# Side-chain swaps in a minibinder against a Rhizophagus ClpP/crotonase-like domain-containing protein

Target, possibly a single domain of the protein: MFVTDIRICNEKNFYFCFNEVKVGLLPAIISQYIVPELGLFKTKQYMLTGEKIFTKQALNDRIISTSATDDNDLNKKVEEYTKMLLSSAPKAMGKIKKLIQIINSTDINDDKKKDFIKEQFIQMMNSEEAIHGIKAFSMKQIPDWFKSNM

Starting minibinder: SPRLLRRWRVVVRSRRSGRRSREVRLYRLSEDLFMVRPPNVVIFTFDRADAEAAAESLVRSLRALANQ

Predicted structure:
Amino acid sequence: MFVTDIRICNEKNFYFCFNEVKVGLLPAIISQYIVPELGLFKTKQYMLTGEKIFTKQALNDRIISTSATDDNDLNKKVEEYTKMLLSSAPKAMGKIKKLIQIINSTDINDDKKKDFIKEQFIQMMNSEEAIHGIKAFSMKQIPDWFKSNM
Amino acid sequence: SPRLLRRWRVVVRSRRSGRRSREVRLYRLSEDLFMVRPPNVVIFTFDRADAEAAAESLVRSLRALANQ
């Protein structure tokens, strides 16, 4: 779940829970993904208590992006997020997650991070997608990312 | 248009209502954009392996609930 990028939950009949402590186990593998997102304080609370985390609390703690009041509202919000994501540059979106992971890593030294950032900037400046997007922006137009002649 | 890539089906037993069937579906929305639809939750992610891992984790949670 926490390896995902955008999460929307129906308020009814949904909760998160870290059950490992209830059976004497540690969530050792998943903790690497959870601590960066929740921070030490909330991760400790949830992993130690094994408490149910309902949608309101999950929203307040930024476990989810937004909530929905019912199935119809959930589908409406899915359509809204889908529209926003499909209007974004698709190749750039695929690279954003990797960029953030490298920047946030503690195992990669600063020089290697700088080299990666420089590489990504050069690739971006030479990409057809960026040229298309910048041209549309300079003309005050919305880019068409799915045009057959792009 | 979302393209369905995989579907998991989970039979859930309730002490009060008997057997229910739940599904987790994985869709592809574009080349690098994926959507996972368990009951009551929708997830977007940009990596197929991450989407499959999330779906499988949710299926495991639903199956664990089915054993209560």
């Amino acid at each position: 779940m926490f390896v995902t990028d955008i999460r929307i939950c129906n308020e009814k009949n949904f909760y998160f829970c870290f059950n490992e402590v209830k059976v004497g186990l540690l969530p050792a593998i998943i903790s690497q993904y959870i601590v960066p997102e929740l921070g030490l304080f909330k991760t400790k609370q949830y992993m130690l208590t094994g408490e149910k985390i309902f949608t309101k609390q999950a929203l307040n703690d930024r476990i989810i992006s937004t909530s929905a009041t019912d199935d119809n509202d959930l589908n409406k919000k899915v359509e809204e997020y889908t529209k926003m994501l499909l209007s974004s540059a698709p190749k750039a979106m695929g690279k954003i997650k990797k960029l953030i992971q490298i920047i946030n890593s503690t195992d990669i030294n600063d020089d290697k991070k700088k080299d990666f950032i420089k590489e990504q900037f050069i690739q971006m400046m030479n990409s057809e997608e960026a040229i298309h997007g910048i041209k549309a922006f300079s003309m005050k137009q919305i880019p068409d990312w799915f045009k057959s002649n792009m | 248009s979302p393209r369905l890539l995989r579907r998991w089906r989970v039979v859930v037993r309730s002490r009060r209502s008997g057997r229910r069937s739940r599904e987790v579906r994985l869709y592809r929305l574009s080349e690098d954009l994926f959507m996972v639809r368990p009951p009551n939750v929708v997830i977007f992610t940009f990596d197929r392996a991450d989407a499959e891992a999330a779906a499988e984790s949710l299926v495991r949670s639903l199956r664990a609930l089915a054993n209560q």

Every structure here, and every gain, loss or tie, is a computational estimate rather than a measurement.

## Design 1: p.Thr45Ser/p.Phe46Gly

This pair of swaps is predicted to be tolerated, and the starting binder remains the incumbent, the best design so far. Binder Thr45 rests against target Thr4 and hydrogen-bonds to Asp5, whereas serine only grazes Asp5 and Lys97. Gly46 keeps the backbone hydrogen bond to target Asp5 but loses the phenylalanine's packing against Asp5, Leu85 and Met93. The contacts do not explain why these losses cost so little.

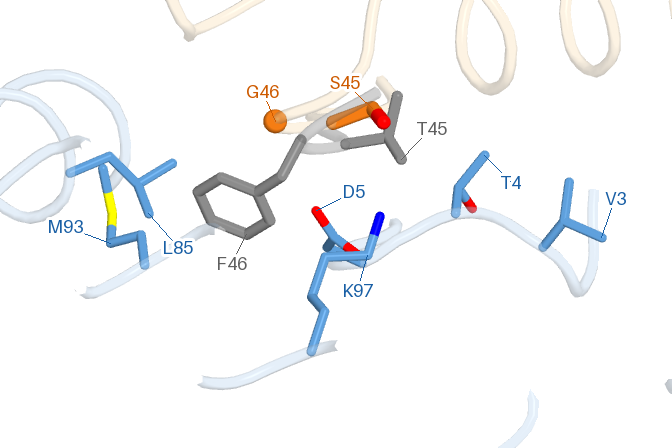
The p.Thr45Ser/p.Phe46Gly swaps, with old side chains in gray, new ones in orange and target residues, including Thr4, Asp5, Leu85 and Met93, in blue. Throughout, dashed lines are the polar contacts of just the one model drawn; the text counts only contacts that most of the models share.

## Design 2: p.Val42Lys/p.Ala54Trp

These swaps are predicted to be damaging, and the variant cannot be placed reliably on the target. Binder Val42, in strand 4, pairs its backbone with target Ile8 and sets its side chain against Leu74 and Val78. A charged lysine probably suits that greasy patch poorly. However, binder Ala54 already brushes target Met1 and Thr4, so a bulky tryptophan there could also be responsible.

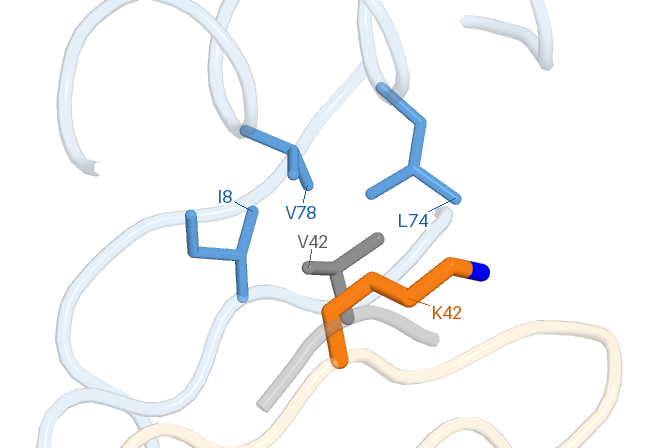
The p.Val42Lys swap beside target Ile8, Leu74 and Val78.

## Design 3: p.Ser30Arg/p.Leu33Ile

The combination is predicted to be advantageous and becomes the incumbent. Binder Ser30 hardly reaches target Leu86. Arginine, with its long aliphatic stem and hydrogen-donating tip, lies against Leu86, Pro90 and Phe146 and hydrogen-bonds to the backbone of Leu86 and Ser88. In neighboring strand 3, Ile33 keeps the leucine's contact with target Leu85 and adds Leu86 and Met93.

Binder Leu29 and Asp32 also gain contact with target Thr82 and Pro90, respectively, although binder Phe46 loses its backbone bond to Asp5. The broader footprint plausibly explains the gain, but the credit cannot be divided between the swaps.

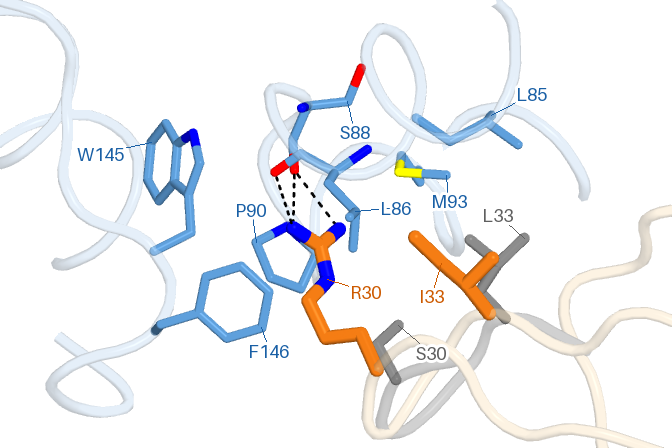
The p.Ser30Arg/p.Leu33Ile swaps with target Leu85, Leu86, Ser88, Pro90, Met93 and Phe146.

## Design 4: p.Val41Leu

On its own, this swap is predicted to be advantageous, so it is carried forward. In the incumbent, Val41 of strand 4 touches target Phe14, while leucine touches both Phe14 and Cys9. The extra carbon probably lets it cover more of this nonpolar surface.

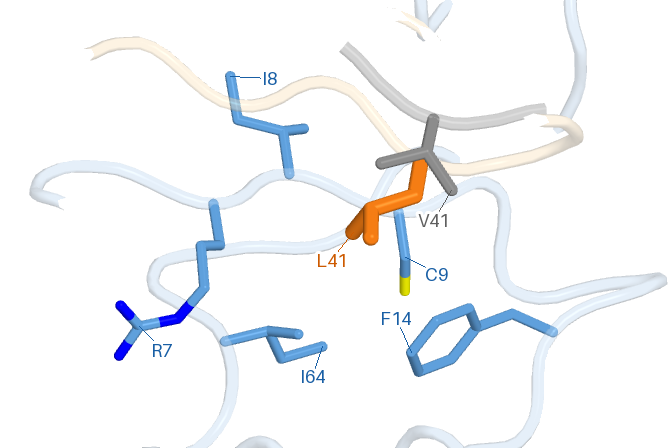
The p.Val41Leu swap near target Cys9 and Phe14.

## Design 5: p.Ile43Gln/p.Thr45Ser/p.Phe46Val

Together these swaps are predicted to be advantageous, giving a new incumbent. Binder Gln43 retains the isoleucine's contacts with target Thr4 and Arg7, reaches Met1, and adds a hydrogen bond to Thr4. Ser45 exchanges the threonine's hydrogen bond to target Asp5 for packing against Thr4.

In the following loop, Val46 gives up the phenylalanine's packing against target Asp5 and Leu85, keeps Met93, gains Lys97 and restores the backbone bond to Asp5. Binder Asp50 also settles against target Val3. A smaller residue at 46 may let the backbone sit closer, though no swap is isolated here.

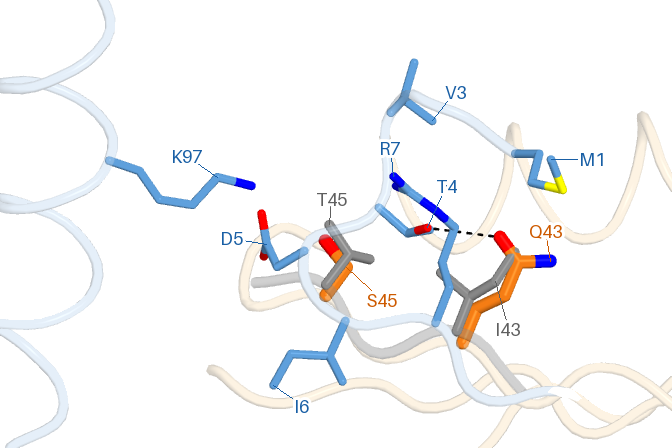
The p.Ile43Gln/p.Thr45Ser swaps with target Met1, Thr4, Asp5 and Arg7.

## Design 6: p.Met35Leu

This swap is predicted to be tolerated and is not retained. Binder Met35, in strand 3, only skims target Val78, whereas leucine sits against it. The chemistry matches, but the added contact brings no clear benefit.

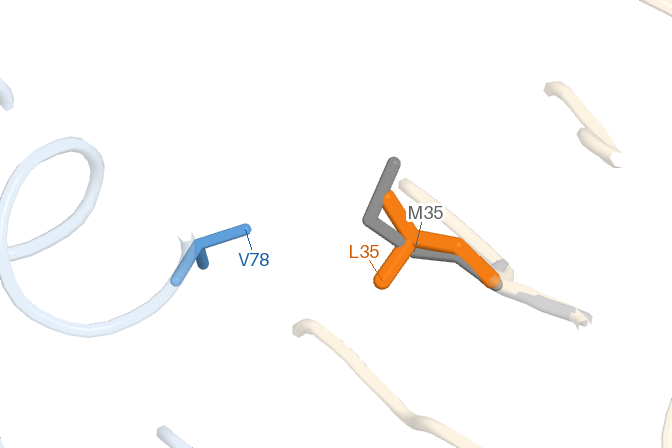
The p.Met35Leu swap beside target Val78.

## Design 7: p.Pro2Val

The change is predicted to be tolerated, leaving the incumbent in place. Neither proline nor valine makes lasting contact with the target from this loop at the binder's N terminus, which probably explains the tie.

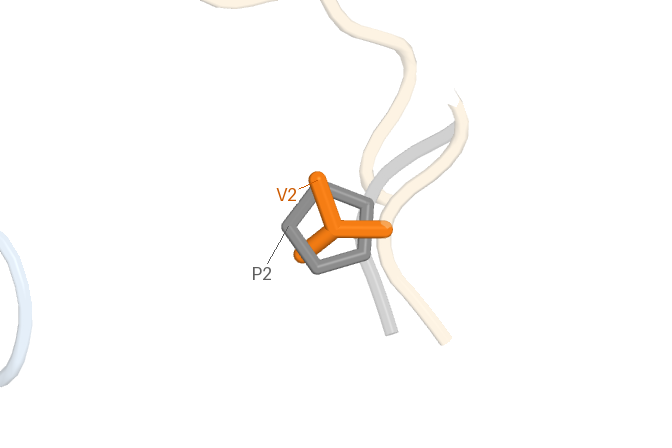
The p.Pro2Val swap, with no target residue close enough to draw.

## Design 8: p.Gln43Leu/p.Phe44Leu

The double swap is predicted to be advantageous and takes over as the incumbent. Binder Leu43 still lies against target Met1, Thr4 and Arg7, but without the glutamine's hydrogen bond. Leu44 preserves the backbone pairing with target Asp5 and Ile6 and the packing against Ile6, Thr82 and Leu85, while losing Val78 and Tyr81.

The design thus improves while shedding contacts, so contacts alone do not explain it. One possibility is that leucine at 43 better suits the nonpolar parts of the surrounding target side chains.

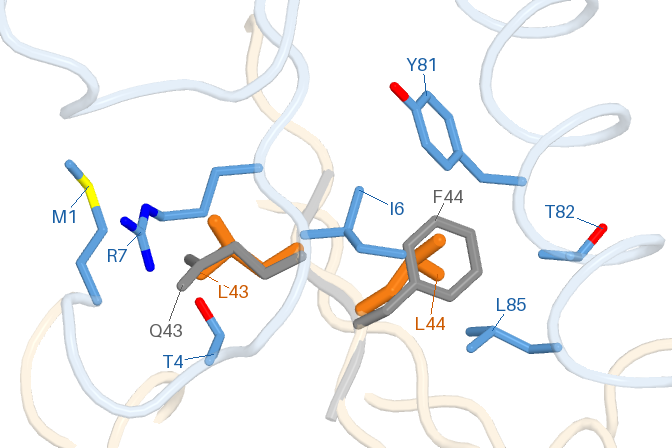
The p.Gln43Leu/p.Phe44Leu swaps with target Met1, Thr4, Ile6, Arg7, Thr82 and Leu85.

## Design 9: p.Pro2Val/p.Leu44Phe

These swaps are predicted to be tolerated, and the incumbent stands. Binder Val2 again has no stable target partner. Phe44 keeps the backbone pairing and the contacts with target Ile6 and Leu85, trading Thr82 for Val78 and Tyr81. The site seems to accept either hydrophobic shape.

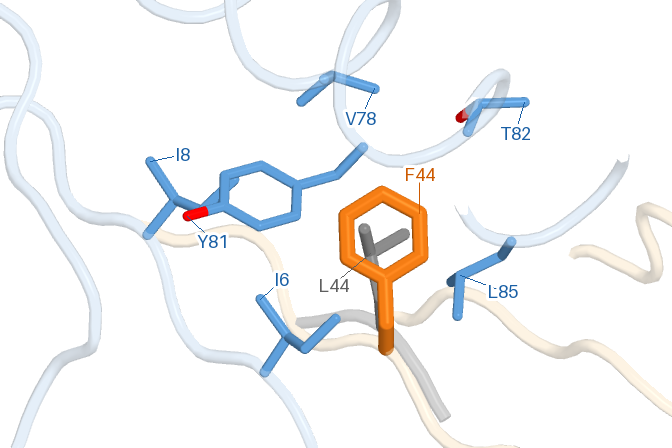
The p.Leu44Phe swap among target Ile6, Val78, Tyr81, Thr82 and Leu85.

## Design 10: p.Leu44Phe/p.Asp47Thr

This pairing is predicted to be tolerated and is not carried forward. Binder Phe44 makes the same trade as before. In the nearby loop, Asp47 only brushes target Lys97, while threonine hydrogen-bonds to it. Binder Ser45 loses contact with target Thr4, and the new bond yields no net advantage.

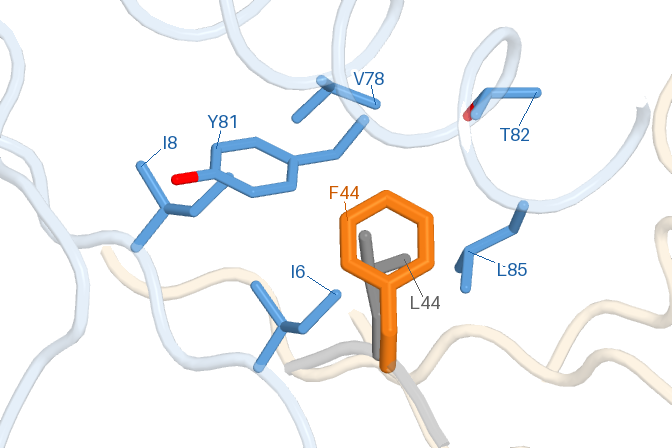
The p.Leu44Phe swap with target Ile6, Ile8, Val78, Tyr81, Thr82 and Leu85.

## Design 11: p.Arg30Trp/p.Val46His

The two swaps are predicted to be severely damaging and are discarded. Binder Trp30 still touches target Leu86 and Phe146 but loses Pro90 and the arginine's hydrogen bonds to the target backbone. His46 keeps Met93 and the backbone bond to Asp5 and adds a bond to the backbone of target Gly94, yet loses Leu85 and Lys97.

The disruption spreads: binder Asp32, Ile33 and Leu44 part from target Pro90, Met93 and Thr82, respectively. The rigid rings may unseat the binder from the target's helices, but either swap could dominate.

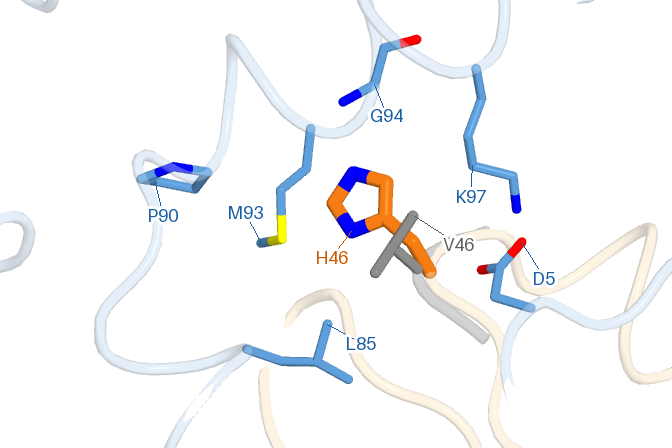
The p.Val46His swap near target Asp5, Leu85, Met93, Gly94 and Lys97.

## Design 12: p.Pro2Val/p.Leu43Gln/p.Ala53Ile

As a set, these swaps are predicted to be damaging, so the incumbent stays. Binder Val2 remains out of contact. Gln43 keeps the leucine's neighbors and regains its hydrogen bond to target Thr4. In the binder's helix, Ile53 reaches target Val3, where alanine has no steady partner. Binder Arg30 gains a bond to the backbone of target Leu85, while Leu44 loses Thr82.

These mostly added contacts do not explain the decline. It agrees with a preference for leucine over glutamine at 43, but Ile53 could equally be the cause.

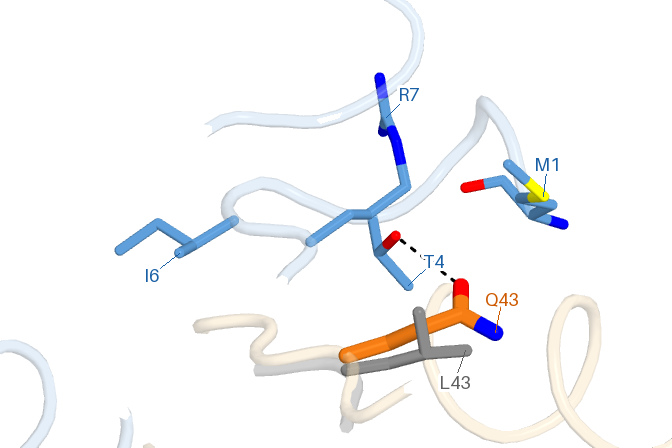
The p.Leu43Gln swap with target Met1, Thr4, Ile6 and Arg7.

## Design 13: p.Leu44Phe

Alone, this swap is predicted to be tolerated, and the incumbent keeps its leucine. Binder Phe44 again exchanges target Thr82 for Val78 and Tyr81, and binder Ser45 loses Thr4. Because this reverses half of design 8 without clear cost, that earlier gain probably owes more to Leu43.

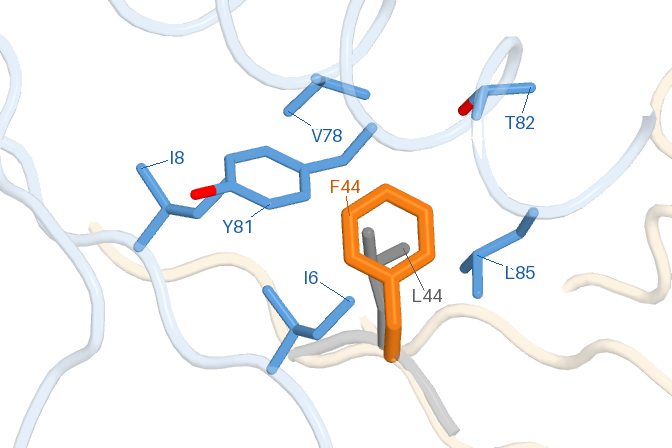
The p.Leu44Phe swap beside target Ile6, Val78, Tyr81, Thr82 and Leu85.

## Design 14: p.Arg30Ser/p.Leu43Ile

Returning both positions to their starting residues is predicted to be damaging, and neither swap is kept. Binder Ser30 loses the arginine's hydrogen bonds and packing, leaving only a glancing touch on target Leu86. Ile43 has the same partners as leucine.

Binder Ile33 and Leu44 lose target Met93 and Thr82, while binder Asn40, Leu41 and Asp47 gain target Phe14, Arg7 and Lys97, respectively. Losing the arginine is the likelier cause, although isoleucine's different branching may contribute.

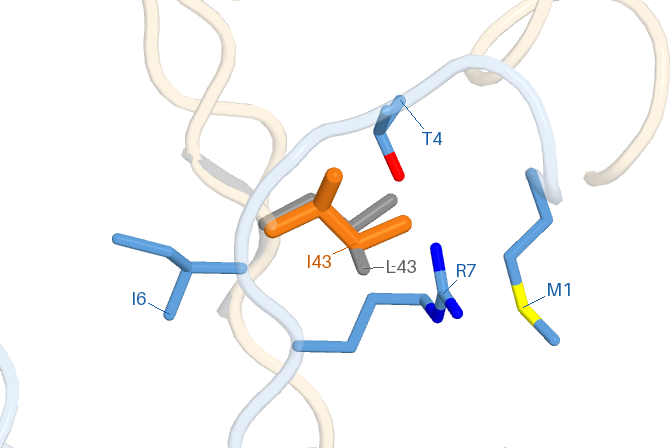
The p.Leu43Ile swap near target Met1, Thr4, Ile6 and Arg7.

## Design 15: p.Leu29Tyr/p.Ile33Gln

This combination is predicted to be damaging and is dropped. Binder Tyr29, in strand 2, keeps the leucine's contact with target Thr82 and adds Leu86. Gln33 stays against target Leu85 and Leu86 but loses Met93. Binder Arg30 gains a bond to the backbone of target Leu85, and Leu44 shifts from Thr82 to Tyr81. Placing a polar amide against leucines is a plausible penalty, though the tyrosine cannot be cleared.

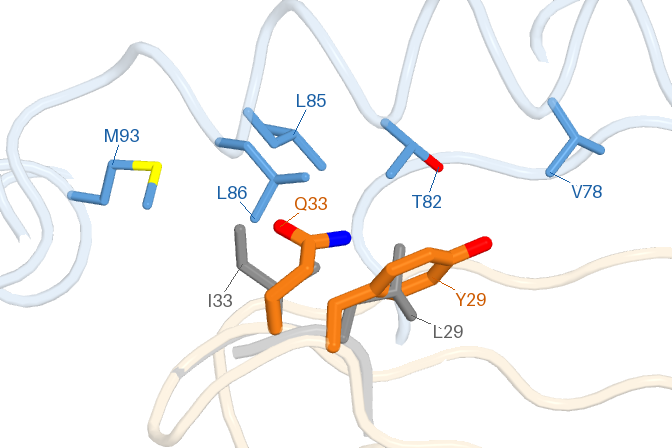
The p.Leu29Tyr/p.Ile33Gln swaps with target Thr82, Leu85, Leu86 and Met93.

## Design 16: p.Ile33Val/p.Leu44Pro

These swaps are predicted to be severely damaging, with no dependable bound arrangement emerging. The incumbent's Leu44 pairs its backbone with target Asp5 and Ile6. Proline lacks an amide hydrogen and fits poorly within strands, so it probably breaks that pairing. Shortening binder Ile33 to valine could also weaken its packing against target Leu85, Leu86 and Met93.

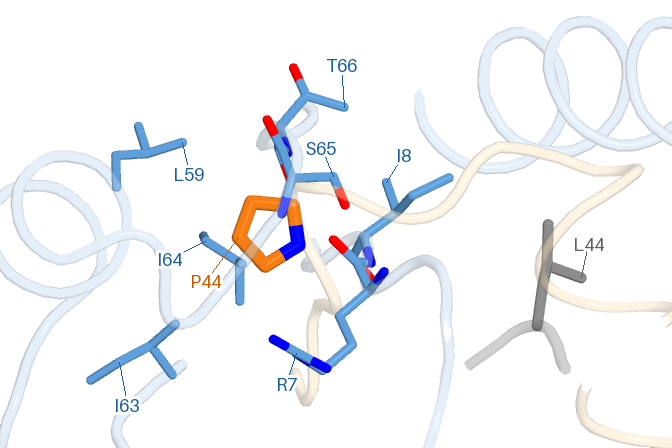
The p.Leu44Pro swap, with the variant overlaid on the incumbent's pose and target Arg7, Ile8, Leu59 and Ile63 to Thr66 drawn.

## Design 17: p.Leu43Val/p.Leu44Met

The pair is predicted to be tolerated and does not displace the incumbent. Binder Val43 keeps target Thr4 and Arg7 but falls short of Met1, which binder Leu58 now touches. Met44 preserves the leucine's backbone bonds and packing and adds target Tyr81, while binder Ser45 loses Thr4. Both replacements are hydrophobic and compatible with a strand, which may explain the tie.

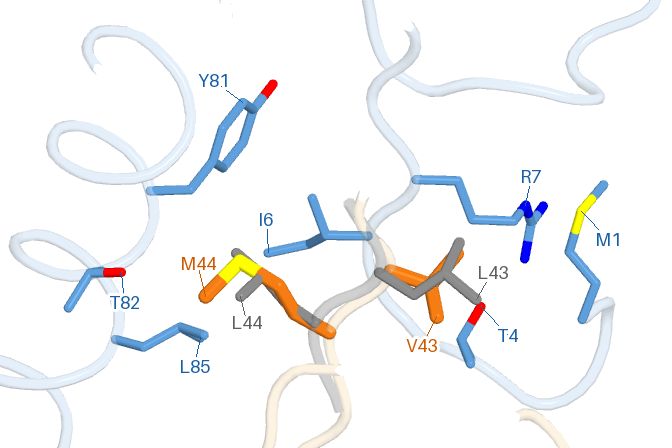
The p.Leu43Val/p.Leu44Met swaps with target Met1, Thr4, Ile6, Arg7, Tyr81, Thr82 and Leu85.

## The final incumbent

Design 8 is the best overall. It is predicted to be far better than the starting binder, and its interface is modelled with confidence. Relative to the start, it carries p.Ser30Arg/p.Leu33Ile/p.Val41Leu/p.Ile43Leu/p.Phe44Leu/p.Thr45Ser/p.Phe46Val.

Final sequence: SPRLLRRWRVVVRSRRSGRRSREVRLYRLREDIFMVRPPNLVLLSVDRADAEAAAESLVRSLRALANQ

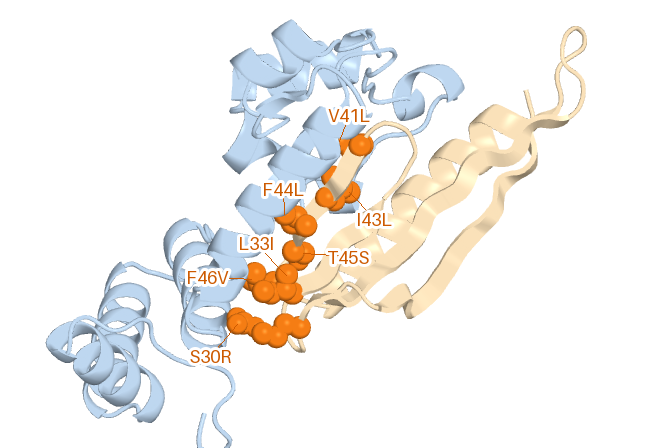
The whole final complex, with the target in pale blue, the binder in pale orange and side chains that differ from the start as orange spheres.

## What this target wants from a binder

The predictions favor a binder that lays a strand alongside the target's own, with binder residues 40, 42, 44 and 46 making backbone hydrogen bonds to target Asn10, Ile8, Ile6 and Asp5. Hydrophobic side chains suit both faces of this strand. On one, Val42 meets target Leu74 and Val78, while position 44 accepts leucine, phenylalanine or methionine against Ile6 and Leu85. On the other, leucine is favored at 41, against target Cys9 and Phe14, and probably at 43, against Met1, Thr4 and Arg7.

Around target Leu85 to Met93, the favored combination is arginine at binder position 30, reaching the target backbone, with isoleucine at 33 and a compact valine at 46. Binder Arg37 hydrogen-bonds to target Asn75 and Asp50 forms a salt bridge with Lys97 in both the starting and final models, but neither is tested by a swap.

The predictions argue against proline in the pairing strand, lysine at 42, glutamine at 33, and serine or tryptophan at 30, especially tryptophan with histidine at 46. Each warning comes from combined swaps and remains an inference. Added contacts alone are a weak guide, since several designs gain packing or hydrogen bonds without any predicted benefit.